Mutating a minibinder against PyrR

The target was the bacterial bifunctional protein PyrR: MNMGEDKMAEAVEQLAGAIVEKYAGEKFALIGLRSRGDEVALRLKSQLEAKGVELDFGILDISLYRDDLNHLSANPKLQASEISFAVDGAKVILVDDVLFTGRTVRSAIDALMDYGRPAGVELAVLVDRGHRELPIEPNYVGISIETERLDDVVVHLKNTDGVDEILVHRAQS

The starting design was a 63-residue minibinder with three helices: SEEEKKRRLAELGEKIREQMRNGRLAKLSEVAEFMFLEDAADLSGEERQAAEDVLDAMDRYNQ

Co-folded model of the target and the binder:
Amino acid sequence: MNMGEDKMAEAVEQLAGAIVEKYAGEKFALIGLRSRGDEVALRLKSQLEAKGVELDFGILDISLYRDDLNHLSANPKLQASEISFAVDGAKVILVDDVLFTGRTVRSAIDALMDYGRPAGVELAVLVDRGHRELPIEPNYVGISIETERLDDVVVHLKNTDGVDEILVHRAQS
Amino acid sequence: SEEEKKRRLAELGEKIREQMRNGRLAKLSEVAEFMFLEDAADLSGEERQAAEDVLDAMDRYNQ
Repeated sequence: MNMGEDKMAEAVEQLAGAIVEKYAGEKFALIGLRSRGDEVALRLKSQLEAKGVELDFGILDISLYRDDLNHLSANPKLQASEISFAVDGAKVILVDDVLFTGRTVRSAIDALMDYGRPAGVELAVLVDRGHRELPIEPNYVGISIETERLDDVVVHLKNTDGVDEILVHRAQS
Repeated sequence: SEEEKKRRLAELGEKIREQMRNGRLAKLSEVAEFMFLEDAADLSGEERQAAEDVLDAMDRYNQ
């Protein structure tokens, strides 16, 4: 199963519409989860701004944010988080490309705690593929797909990967 | 207030447990609030254990 640029744009528009409905002129922040969640968040930001929404924007990099980071030398690629607004009291929407087990989002919440105490945190995902290992649901979903645990779900984004596509490779043919 | 944080933490913990018992998932927003309150509140040993039991139950969620 392959979904292209048009379906992806439709999904981003659906996320934007739902967020506008919920926040109805209240200020909030988007934080994209690197990698790929940041590009999804940028597209979502563009759609929201086109609808007249004012928001704060940040990027959270958790790929190198682990409890045991102290065992290694400095990694020259780490620390690409960019959060320049006050997290204390903010209404935050975390944005990611694919929700699978929920472990990435779990780590993102831990990382966010280092920046402050938001008034609330919600989750928007481009794709929900199921198979949670944590009992969480996103607050906003672009595309829900039914998968088997061993299926491969890949989101490619033009600025990161050169093409906009969502690929679902079924483990059993 | 500290009392209000603890009351809300307990309320969210029970709600999350109820959702898991009923085969439901919790909204990320409620799970995050629980985690932020657990981190911020000045919990007694008994209160801390109760919150950790909820976190352990969440971590053992497998289907």

Binder helix 2 lay against the target helix carrying V105, R106, I109 and M113, while the preceding loop made backbone hydrogen bonds to target P135 and E137. Helix 3 and the binder's tail reached target R103 and the E133–P135 loop. Throughout, residues numbered up to 63 are the binder's and higher ones the target's. All structures and outcomes here were model predictions, and none was checked at the bench.

1. The mutant with M35D and D59Q was a much weaker predicted hit than the starting design. M35 in helix 2 had packed against target R106, I109 and M113, and D59 in helix 3 had formed a salt bridge with R103. No reliable pose emerged, but putting charge on a greasy patch and removing an ion pair could both have hurt.

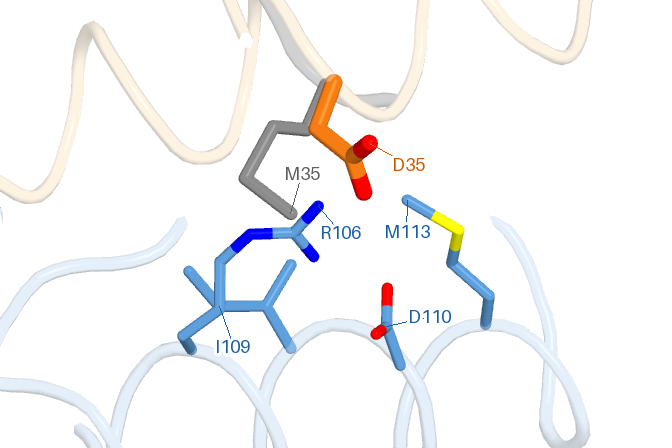
M35D near target R106, I109 and M113, with the mutant overlaid on the earlier pose (old side chain gray, new orange, target blue). In every panel, a dashed line is a polar contact in that particular model; some don't hold up in repeat predictions, and the text doesn't count them.

2. F36I with A40S brought a gain in predicted complex formation and became the running best. In helix 2, F36 had spread across target I109, L112, M113, R117 and P118, whereas isoleucine touched only P118. S40 rested against R117, which alanine had only grazed. The shrunken footprint offered no obvious explanation.

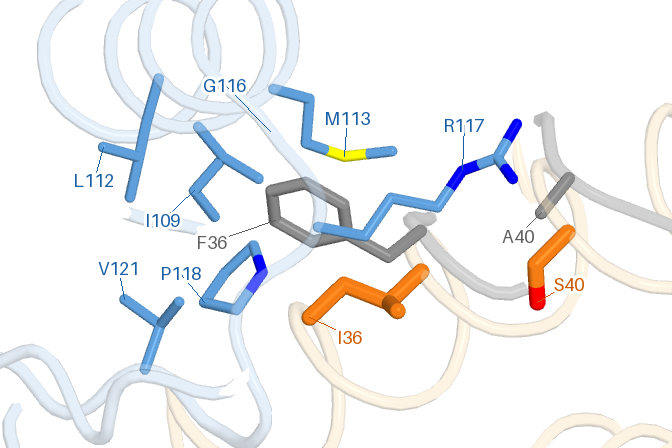
F36I and A40S beside target I109, M113, R117 and P118.

3. L28V with Y61W was predicted to strengthen binding, and both were carried forward. Valine, early in helix 2, gave up target I109, V121 and E122, kept V105, L123 and the backbone bond to E137, and added I136. In the tail, tryptophan extended tyrosine's L134 and P135 contacts to R132 and E133. The broader ring may have helped, though neither mutation was tried alone.

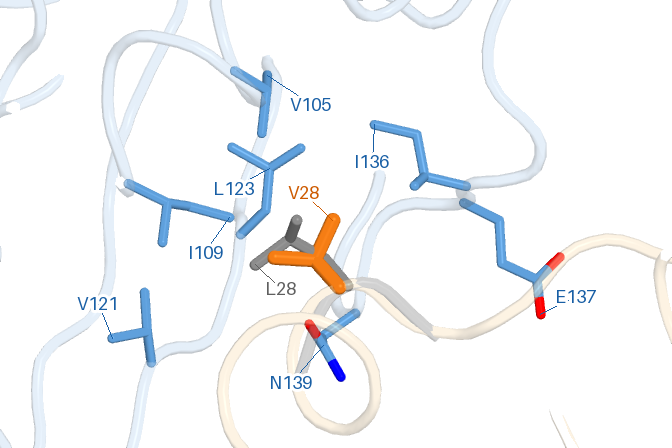
L28V among target V105, L123, I136 and E137.

4. The L25E, N62K mutant came out roughly neutral for predicted affinity, so the running best stayed. Glutamate kept loop residue L25's packing on target R132 and P135–E137, and its new salt bridge to R132 was perhaps offset by repulsion from E137. K62 exchanged asparagine's hydrogen bond to the R132 backbone for a backbone bond to E133.

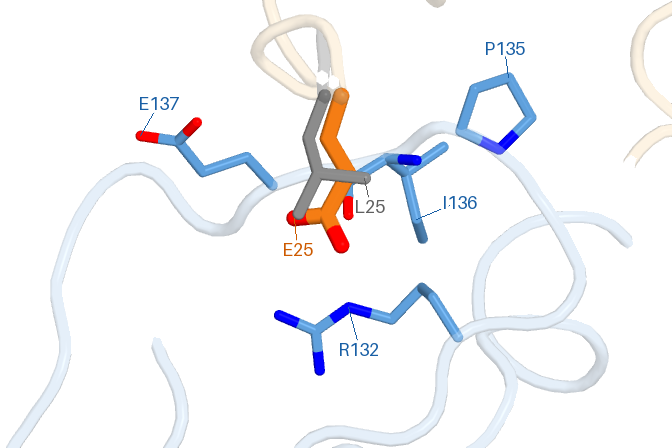
L25E near target R132, P135 and E137.

5. With L25D and I36Q, the modelled interaction was badly undermined, and both were dropped. Aspartate paired with target R132 but no longer packed against it, and binder K27 lost its salt bridge to E137. I36, which in the running best touched M113, R117 and P118, lost R117 as glutamine. A polar group probably suited that largely nonpolar spot poorly.

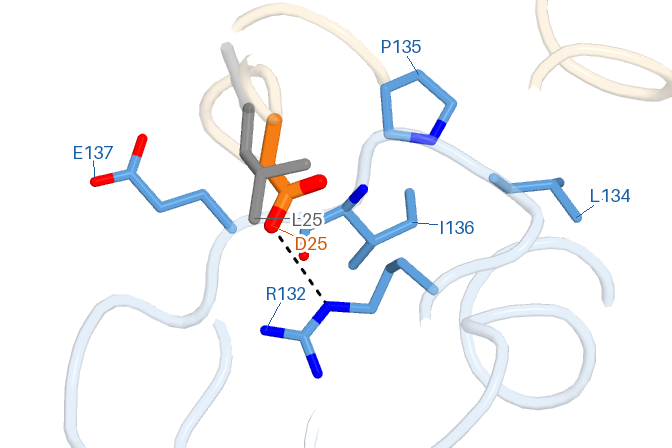
L25D near target R132 and P135–E137.

6. Carrying V28W and I36Q, the binder was a far weaker predicted hit than the running best. Tryptophan added target L94, I109 and E122 to valine's contacts, but binder A32 came off V121, hinting at crowding. Q36 again lost R117, despite hydrogen bonding to the P118 backbone.

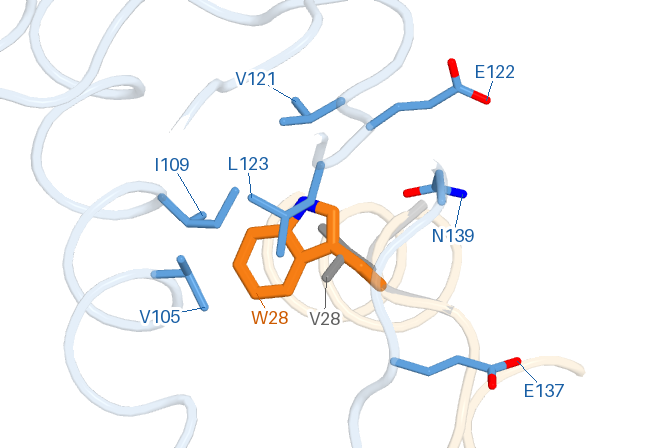
V28W among target V105, I109, E122 and L123.

7. L25I with W61M meant a large loss in predicted complex formation. Isoleucine lost target R132, and the neighboring K27 let go of E137. Methionine kept only P135 from the R132–P135 stretch that tryptophan had covered, suggesting that a flexible chain was a poor substitute for the flat ring.

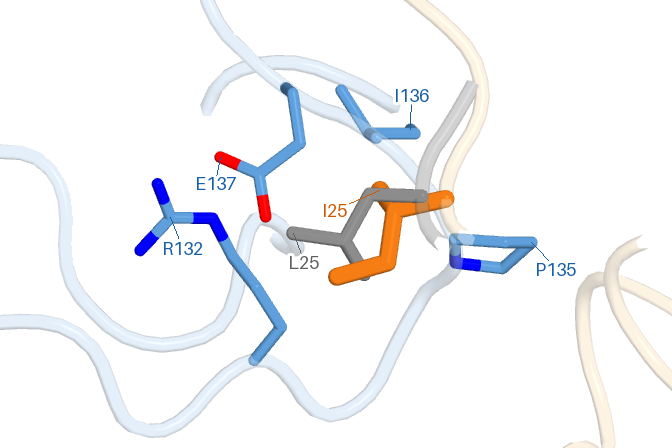
L25I beside target R132 and P135–E137.

8. S29E with S40I was predicted to weaken binding. S29, near the start of helix 2, had made two hydrogen bonds with target N139. Glutamate kept one and gained a backbone bond to V121, but sat close to E122, a likely source of repulsion. I40 touched R117 just as serine had.

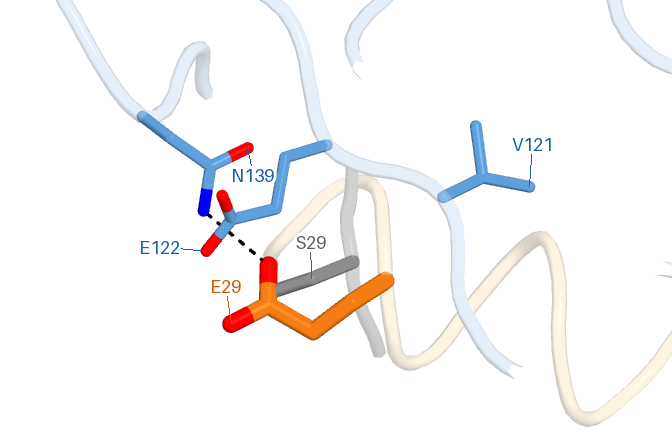
S29E near target V121, E122 and N139.

9. The S29G, L55M mutant strongly reduced predicted affinity. Glycine lost both bonds to target N139, making only a backbone bond to V121, and may also have loosened the helix. Position 55 in helix 3 hardly reached R106 as either leucine or methionine.

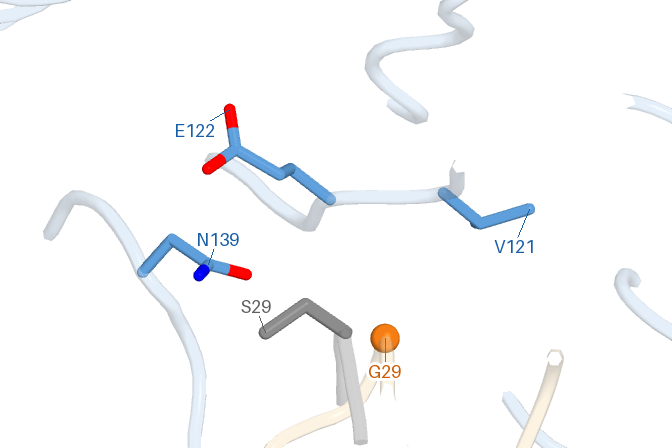
S29G near target V121, E122 and N139.

10. With L25I and D59E, the computed interaction was weakened. E59 formed salt bridges with both target R103 and R106, where the running best's aspartate had a salt bridge to R106 and a backbone hydrogen bond to R103. The extra ion pair was not enough in a mutant where I25 again lost R132 and K27 lost its salt bridge.

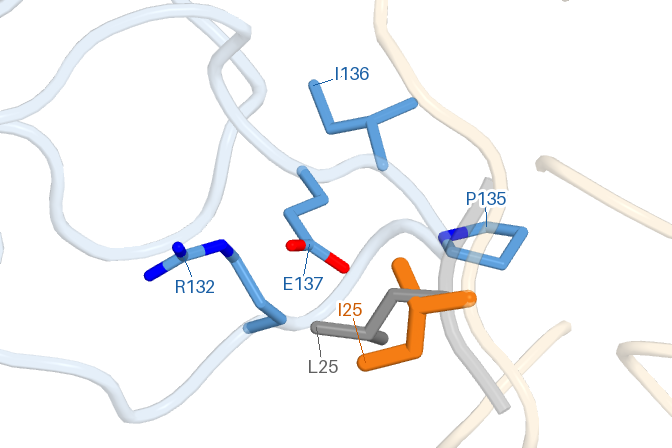
L25I next to target R132, P135 and I136.

11. L25F with S29N gave a predicted hit comparable to the running best, which was retained. Phenylalanine kept all of leucine's target contacts, including R132. Asparagine still hydrogen bonded to N139 and also packed on it, while its backbone bond moved to V121. Both seemed to preserve the old residues' roles.

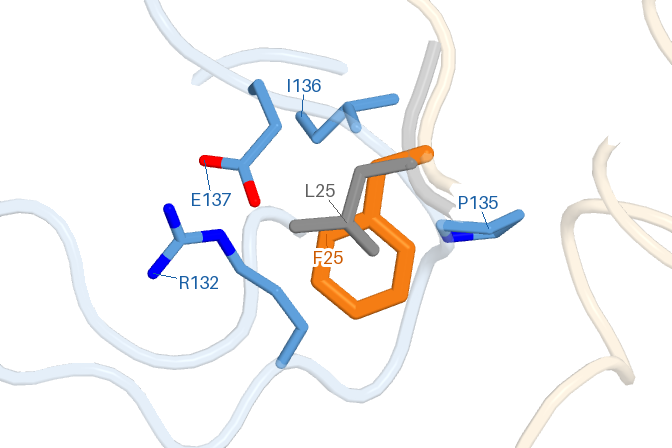
L25F against target R132 and P135–E137.

12. K27Q with W61R produced a steep loss in predicted complex formation. In the binder loop, glutamine traded lysine's salt bridge with target E137 for a hydrogen bond to N139. Arginine abandoned tryptophan's packing and only brushed R103 and E133. Either loss could have been responsible.

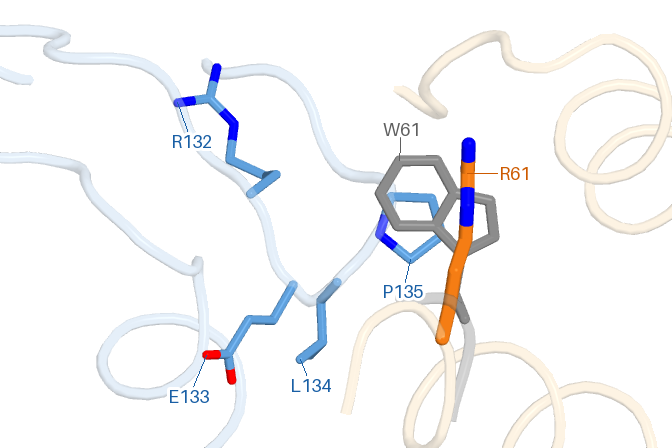
W61R beside the target's R132–P135 loop.

13. I36V with M58T was predicted to weaken binding greatly. Valine still touched target M113, R117 and P118, and threonine in helix 3 still touched P135, as methionine had. S29 switched its backbone bond from N139 to V121, but so had better-tolerated mutants. The contacts left this drop unexplained, though the smaller side chains may have packed less snugly.

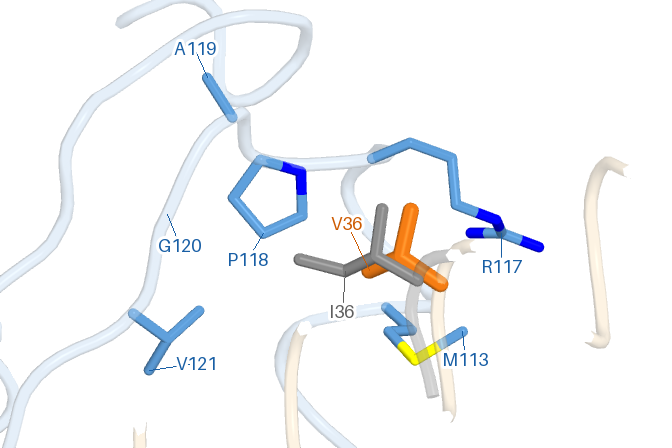
I36V near target M113, R117 and P118.

14. The I36F, M58I mutant lowered predicted affinity. The restored phenylalanine added target I109, L112 and V121 to isoleucine's contacts, and I58 stayed on P135, but S29 lost both bonds to N139. The ring's bulk may have shifted helix 2, although M58I could have contributed too.

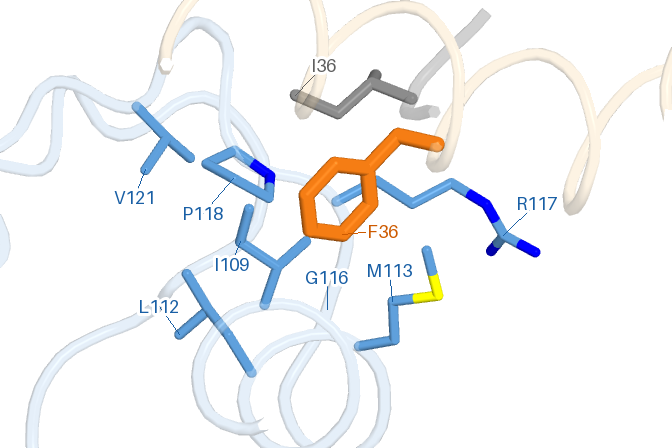
I36F among target I109, L112, M113, P118 and V121.

15. With L55I and M58L, the modelled interaction was essentially undisturbed, and the running best stayed. I55 remained at the fringe of target R106, and leucine took over methionine's packing on P135. Both kept their hydrophobic character, and losing the A32–I109 contact and the D59–R103 bond had little apparent cost.

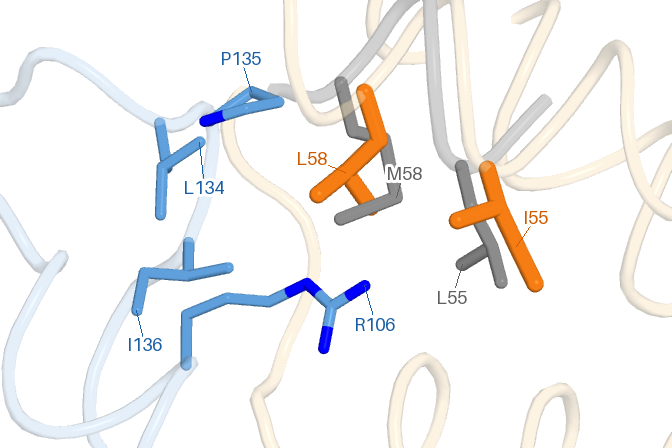
M58L and L55I near target R106 and P135.

16. The binder with L25I and L55I was a much weaker predicted hit than the running best. I55 again hardly met target R106. I25 kept all of leucine's contacts this time, yet K27 lost E137. Since L55I had been tolerated in the previous mutant, suspicion fell on isoleucine, whose branching near the backbone may have distorted the loop.

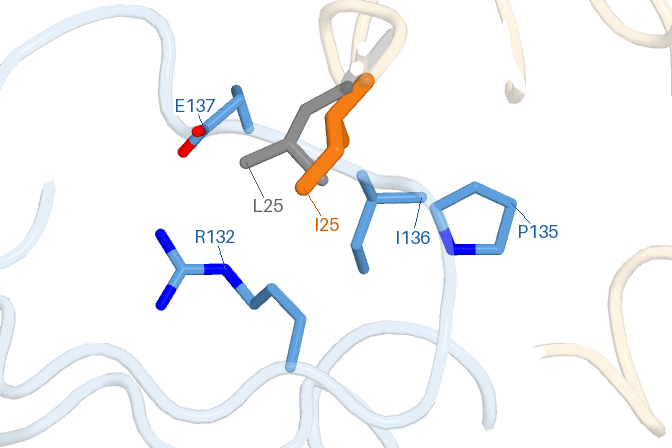
L25I against target R132, P135, I136 and E137.

The best design overall was mutant 3, which carried L28V, F36I, A40S and Y61W and was predicted to bind far better than the start: SEEEKKRRLAELGEKIREQMRNGRLAKVSEVAEFMILEDSADLSGEERQAAEDVLDAMDRWNQ

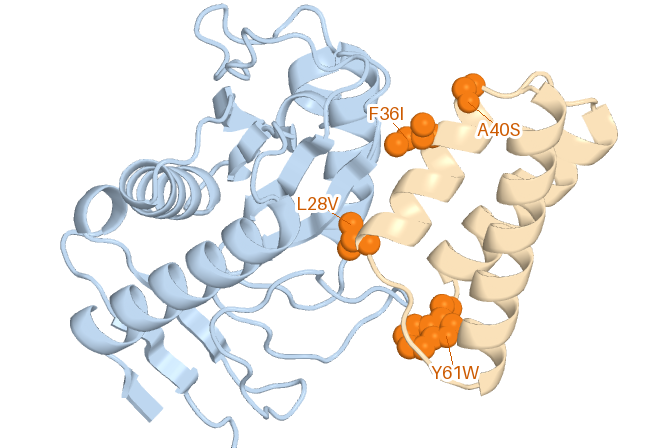
The final complex, with the target pale blue, the binder pale orange and side chains changed from the start as orange spheres.

Because mutations came in pairs, the lessons for individual positions were inferences. Along the target's R132–N139 stretch, the predictions favored backbone pairing through binder 26 and 28, lysine at 27 for E137, a small hydrogen bonding side chain at 29 for N139, and a broad aromatic at 61. Leucine suited 25, with phenylalanine and glutamate tolerated, and methionine or leucine suited 58 over P135.

Across the target's helix and adjoining residues, they favored moderate hydrophobic bulk: valine at 28, methionine at 35 and isoleucine at 36. The best design also kept S40 against R117, with acids at 39 and 59 facing R117 and R106. The predictions argued against isoleucine or aspartate at 25, tryptophan at 28, glycine or an acid at 29, polar side chains at 35 or 36, and giving up the ring at 61. Extra contacts or salt bridges were no guarantee of better predicted binding.